Engineer: The target is a 4Fe-4S ferredoxin-type domain-containing protein from Clostridia.

Target sequence: MYRIDKGKCADCGYCNYVCPFQSLIHNIEEKVWEIDREKCKECGQCYDACITKAVLCDDDQKRVETIFINDNCIGCSLCKRACPADAISGVIKQKFNIDEKLCIKCGFCLTKCKKEAITATYRNVHGGEL

Starting minibinder: QYKILLRLIKRFLRRQRKRLFRYAKRRNRRIRNLRALEKAIKRVIERFEKRFEKAIETGNEELFRKIFRILLEIA

In silico complex, binder last:
Amino acid sequence: MYRIDKGKCADCGYCNYVCPFQSLIHNIEEKVWEIDREKCKECGQCYDACITKAVLCDDDQKRVETIFINDNCIGCSLCKRACPADAISGVIKQKFNIDEKLCIKCGFCLTKCKKEAITATYRNVHGGEL
Amino acid sequence: QYKILLRLIKRFLRRQRKRLFRYAKRRNRRIRNLRALEKAIKRVIERFEKRFEKAIETGNEELFRKIFRILLEIA
């Protein structure tokens, strides 16, 4: 579970800027940011972006490792329109594709696809165990 | 003297601002809005400046060293 250490948070708001799920809450009184548990999809964008390393996660935290569009795709473009990195391309009614070099592995497209056309694998944030 | 220490801290923080910006760009090469990153780093530096000022004003040497250590551990 991603969470913010109030002692390390510098109130810069960069986590809110990068979050594709709009899951950050500004606590103006304490001058920190907080994560909305109901909206958060555990994607790790705020963890990567945090300048002061104030975003923490559990030892077993997982995140998207690989992601691609499979042959179930019907070409509706919902994933392309949602992609915050503009990593998805294609033509309506044809199979869309994810450019792995542009993809930030946020998983937002998984929430938009109605045809189960997006396949993802996951890894531990802290690395694999032997 | 108080004024001398604050001047040295402000000079140090200007160097840290540049260091943090380069570090953040290197870690996230796909940043599309460098102005947003620069603004965020400016706010981080301003908060550290305020923390240093408070530690100096209260003569709290332990707090001063802790703030210094936290800032250096970022990168």

Analyst: All structures and binding effects here are computed predictions, not measurements.

Engineer: The first step makes Ala36→Gln and Ala40→Ile in the binder's second helix. Ala36 rests on target Tyr17, and Ala40 on target Cys12 and Tyr14. What happens?

Analyst: Predicted affinity falls sharply, and no reliable binding pose emerges. Crowding is plausible, though either replacement could be responsible. The starting design remains the reference on which steps are built.

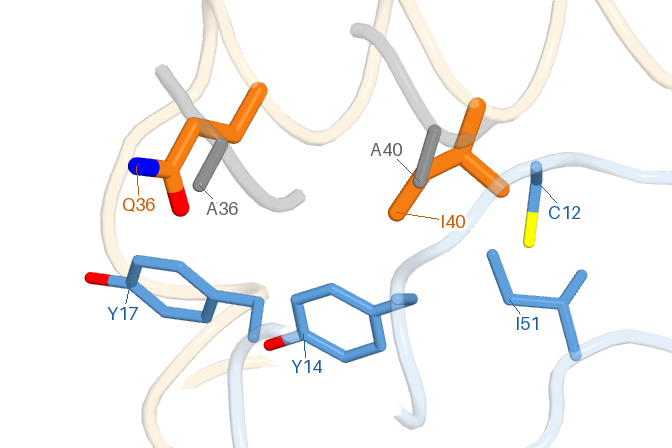
Ala36→Gln and Ala40→Ile on the earlier pose, with old side chains gray, new ones orange, and target Cys12, Tyr14 and Tyr17 blue. Throughout, dashed lines are the polar contacts of just the one model drawn; some don't hold up in repeat predictions, and the text doesn't count them.

Engineer: What about Ile41→Gln and Arg43→Ile? In that same helix, Ile41 touches target Ile51 and Arg43 touches target Cys12.

Analyst: The predicted loss is large, so neither stays. The binder cannot be placed with confidence; making a hydrophobic contact polar may contribute.

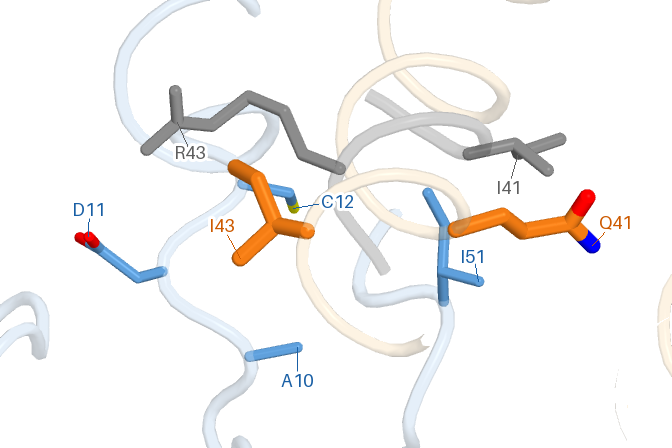
Ile41→Gln and Arg43→Ile on the earlier pose, near target Cys12 and Ile51.

Engineer: And Ile74→Val, in the binder's tail? Ile74 lies against target Thr52, and its backbone hydrogen-bonds to target Lys53.

Analyst: Predicted affinity is about level, and the reference stands. Valine touches target Ile51 and Thr52 without that bond, while binder Arg51 and Ile70 reach target Cys9 and Lys8, respectively, perhaps compensating.

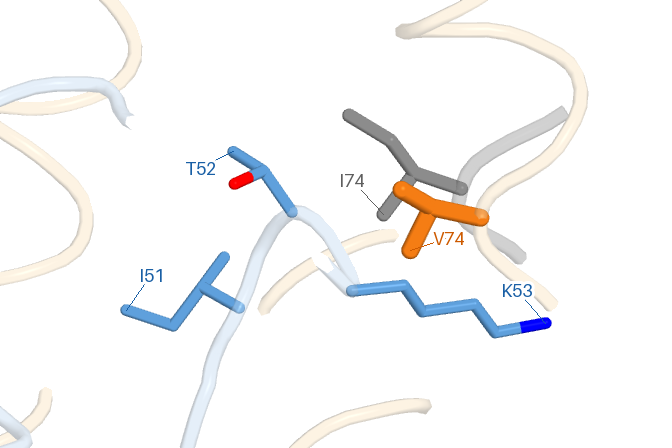
Ile74→Val beside target Ile51, Thr52 and Lys53.

Engineer: Next come Ala40→Val, facing target Cys12 and Tyr14, and Ile74→Asp, at target Thr52 and Lys53.

Analyst: The modelled interaction gets much weaker, with no dependable pose, and both are dropped. Valine's branching or aspartate's charge could be the cause.

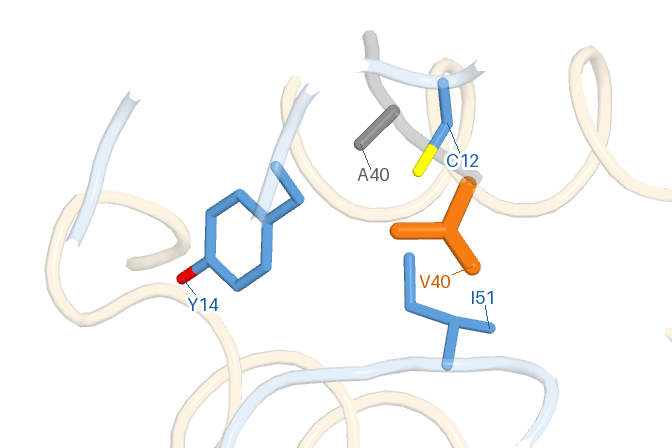
Ala40→Val on the earlier pose, near target Cys12, Tyr14 and Ile51.

Engineer: How do Tyr23→Phe and Ala36→Asp fare? Tyr23, in the first helix, grazes target Lys53, while Ala36 meets target Tyr17.

Analyst: Their predicted effect is strongly negative, so the reference holds. Without a trustworthy pose, contacts cannot say whether the missing hydroxyl or the added charge matters.

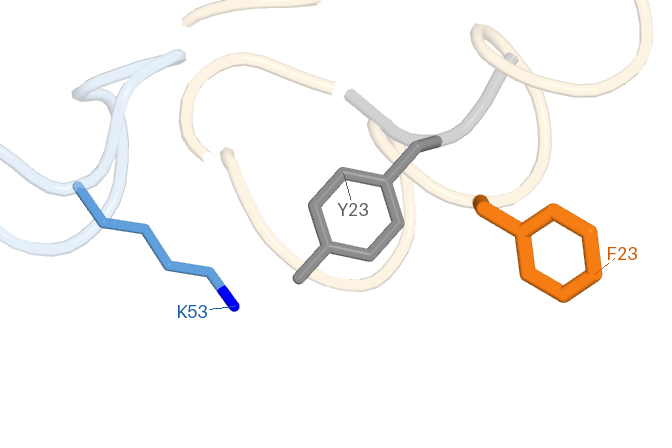
Tyr23→Phe on the earlier pose, beside target Lys53.

Engineer: What does Ala40→Trp do alone, where alanine meets target Cys12 and Tyr14?

Analyst: It brings a large predicted loss and is discarded. Again no pose is reliable. Together with the isoleucine and valine variants, this suggests room for only a small side chain.

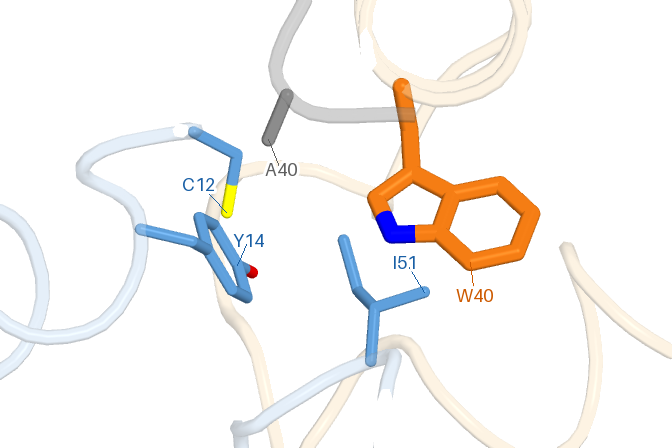
Ala40→Trp on the earlier pose, near target Cys12, Tyr14 and Ile51.

Engineer: Now Arg32→Trp and Ile67→Thr. Arg32, in a binder loop, brushes target Ala85; Ile67, in the third helix, has no lasting target contact.

Analyst: Predicted affinity rises, making this the reference. Trp32 nestles against target Tyr14, Val18, Asp48 and Ala49, while Thr67 stays off the interface. The binder shifts: its Phe48, Arg51 and Ile70 gain contacts, and its Arg30 and Arg47 lose hydrogen bonds. Burying the broad indole ring may help, but neither replacement is isolated.

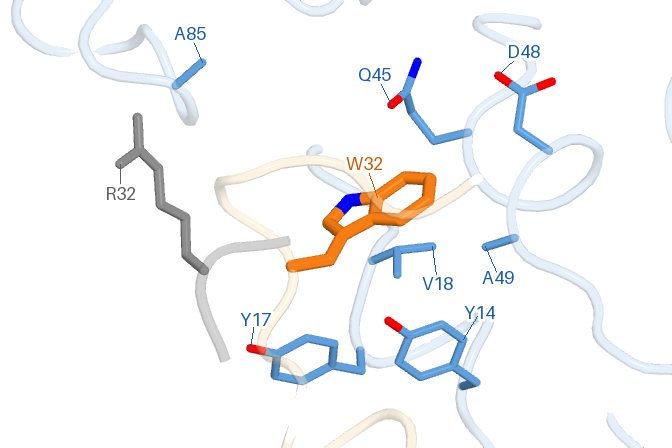
Arg32→Trp among target Tyr14, Val18, Asp48, Ala49 and Ala85.

Engineer: In that loop, Arg30 now only skims target Ala85 and Asp86. What follows from Arg30→Met?

Analyst: The modelled interaction gets weaker, so arginine stays. Methionine reaches target Val18 and Ile104 in a shifted pose with new hydrogen bonds elsewhere, while binder Trp32 leaves target Ala49. These contacts do not readily explain the loss.

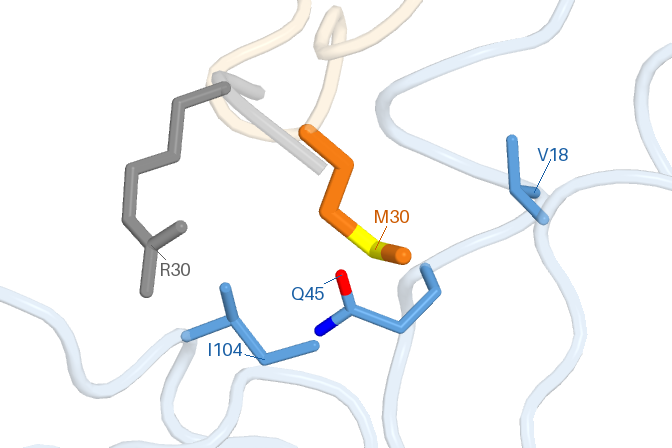
Arg30→Met near target Val18 and Ile104, with the old binder laid onto the new pose.

Engineer: Consider Trp32→Lys with Arg47→Met. Trp32 covers target Tyr14, Val18, Asp48 and Ala49; Arg47, in the second helix, touches target Ala10 and forms a salt bridge with target Asp11.

Analyst: Predicted affinity hardly moves, and the reference is kept. Lys32 finds no steady partner, and Met47 retains only target Ala10. The pose shifts, and binder Glu73 bonds through its backbone to target Lys53. Rearrangement may compensate, so Trp32 does not appear indispensable.

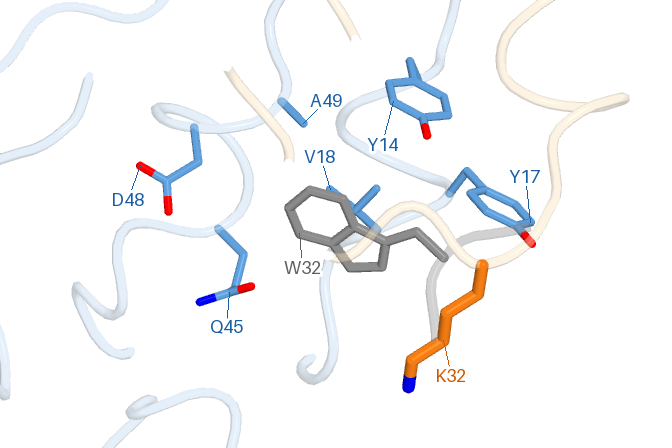
Trp32→Lys near target Tyr14, Val18, Asp48 and Ala49.

Engineer: And Val44→Phe with Arg47→Ile? Val44 sits among target Ala10, Cys12, Ile51 and Thr52, a helical turn from Arg47 and its bridge to target Asp11.

Analyst: Predicted affinity falls steeply, and neither is retained. No convincing pose remains. Since methionine is tolerated at 47 in the previous pair, an oversized ring at 44 is the likelier cause, though unproven.

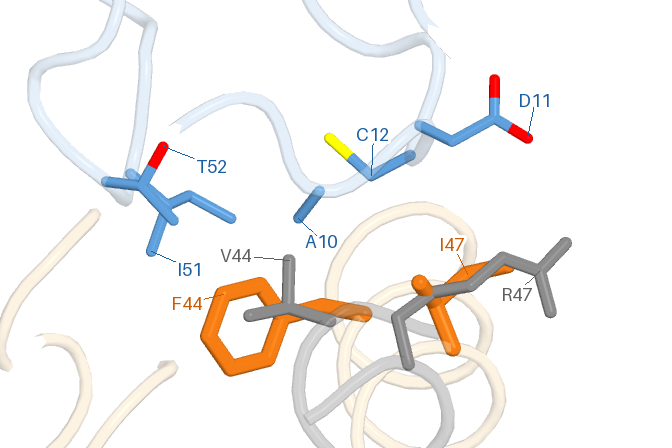
Val44→Phe and Arg47→Ile with target Ala10, Asp11, Cys12, Ile51 and Thr52.

Engineer: Lys66→Glu reverses a charge in the third helix, where lysine just reaches target Gly7. What results?

Analyst: The predicted effect is neutral, leaving the reference in place. Glu66 has no stable target contact, as might be expected at the periphery. Binder Arg47 bonds to the backbones of target Cys9 and Lys31, while binder Arg51 releases Cys9.

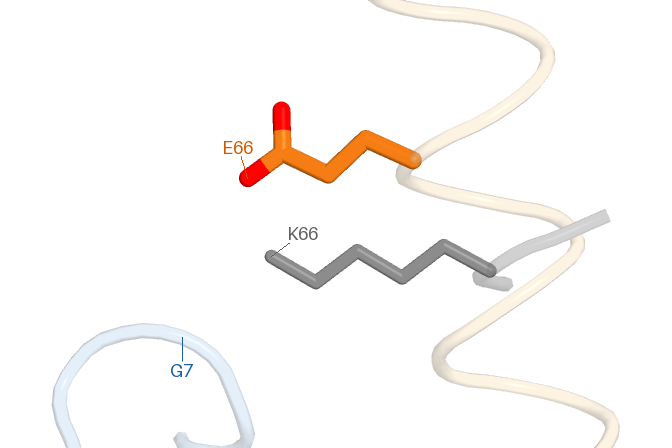
Lys66→Glu beside target Gly7.

Engineer: This step pairs Ala36→Lys and Glu38→Lys in the second helix. Ala36 now touches target Tyr14 and Tyr17; Glu38 has no regular partner on the target.

Analyst: There is a predicted gain, and both enter the reference. Lys36 lies against target Tyr17, and Lys38 makes no steady contact. Binder Arg29 hydrogen-bonds to target Gln45, and binder Arg47 to the backbone of target Lys31. Lysine's long, positively tipped chain may suit the aromatic ring, or the overall charge change may help.

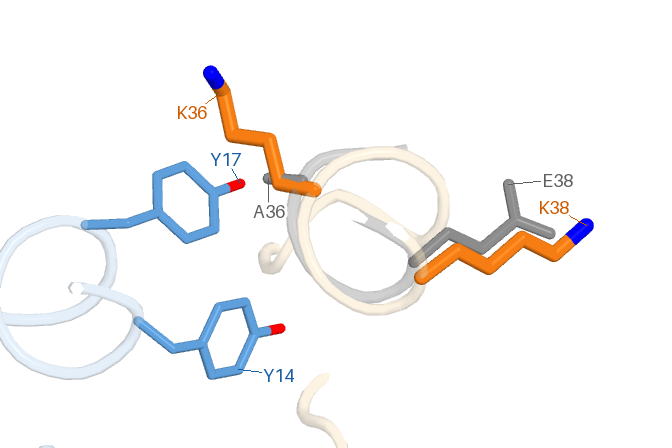
Ala36→Lys and Glu38→Lys with target Tyr14 and Tyr17.

Engineer: What of Leu37→Met and Glu73→Met? Leu37, in the second helix, contacts target Tyr14 and Ile51; Glu73, in the tail, lightly meets target Lys53.

Analyst: The modelled interaction becomes far weaker, and the pair is rejected. Met37 keeps target Tyr14 but loses Ile51, and Met73 touches target Lys8. Binder Asn28 and Arg29 lose hydrogen bonds. Branched leucine may fill its space better, although Met73 could share the blame.

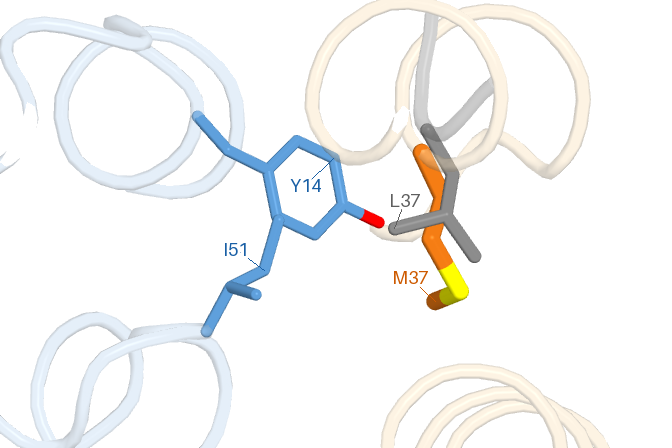
Leu37→Met beside target Tyr14 and Ile51.

Engineer: How about Ile74→Pro, where isoleucine leans on target Thr52?

Analyst: The modelled interaction gets stronger, and proline joins the reference. Its backbone hydrogen-bonds to target Lys53, and binder Arg27 forms a salt bridge with target Asp48, although the recent bonds from binder Arg29 and Arg47 disappear. Proline's restricted backbone may steady the tail.

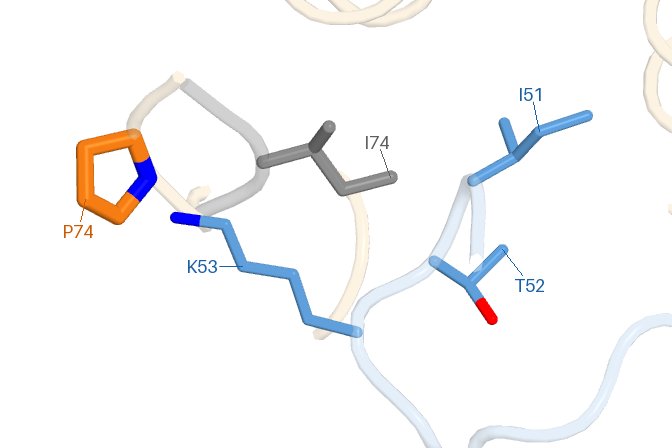
Ile74→Pro near target Ile51, Thr52 and Lys53.

Engineer: In this reference, binder Lys36 contacts both target Tyr14 and Tyr17. What does Lys36→Glu do?

Analyst: Predicted affinity falls, so lysine remains. Glutamate keeps only target Tyr17. A shorter, negative side chain probably suits these rings less well, consistent with the earlier aspartate variant.

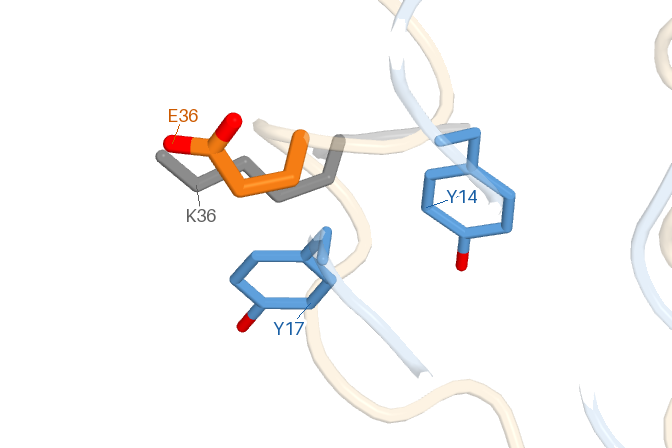
Lys36→Glu beside target Tyr14 and Tyr17.

Engineer: And Lys36→Glu at those tyrosines together with Phe12→Ile? Phe12, in the first helix, touches target Thr52.

Analyst: The predicted loss is large, and neither carries forward. Glu36 again keeps only target Tyr17, and Ile12 has no steady contact. Binder Arg27 loses target Asp48, and binder Trp32 loses target Val18. The drop exceeds that of Glu36 alone, suggesting that phenylalanine's reach helps support the interface.

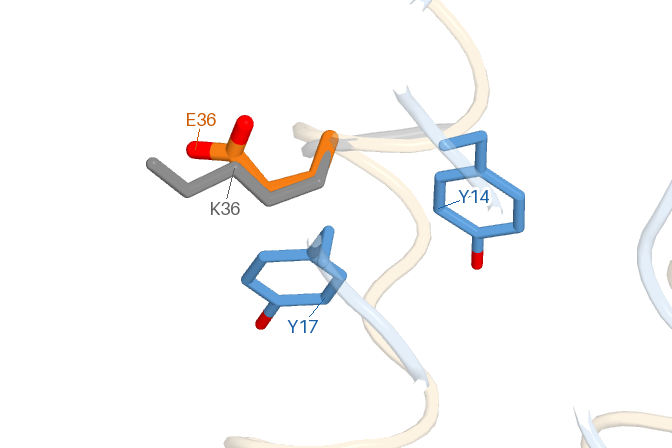
Lys36→Glu with target Tyr14 and Tyr17.

Engineer: Which design is best overall?

Analyst: The reference carrying Arg32→Trp, Ala36→Lys, Glu38→Lys, Ile67→Thr and Ile74→Pro. It shows a large predicted gain over the start, with a confidently modelled interface.

Final sequence: QYKILLRLIKRFLRRQRKRLFRYAKRRNRRIWNLRKLKKAIKRVIERFEKRFEKAIETGNEELFRKTFRILLEPA

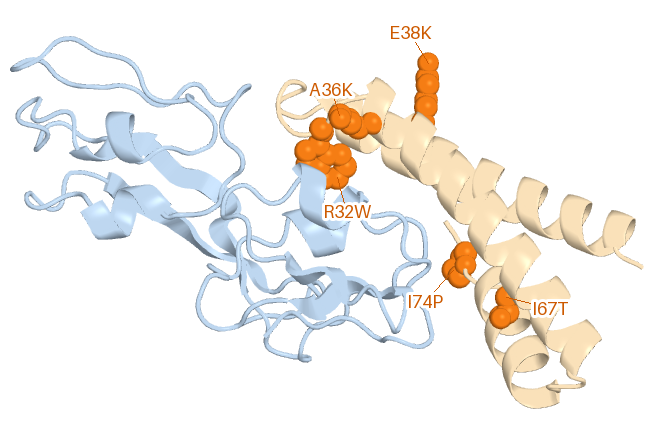
The final complex, with the target pale blue, the binder pale orange and side chains that differ from the start as orange spheres.

Engineer: What does this target want from a binder?

Analyst: The predictions favor a closely fitting hydrophobic face on the second helix: leucine at 37 against target Tyr14 and Ile51, tiny alanine at 40 against target Cys12 and Tyr14, and compact valine at 44 among target Ala10, Cys12 and Ile51. Beside it, they prefer lysine to glutamate at 36, along the target's tyrosines, with phenylalanine at 12 reaching target Thr52 and proline at 74 near target Lys53. Tryptophan at 32 covers target Val18, Asp48 and Ala49, though its own contribution is uncertain.

Around this core, binder Arg27, Arg30 and Arg47 pair with target Asp48, Asp86 and Asp11, respectively, and binder Glu73 pairs with target Lys8.

The predictions disfavor bulk at 40, negative charge at 36 and methionine at 30. Paired replacements also caution, less certainly, against a large ring at 44, methionine at 37 and a polar residue at 41.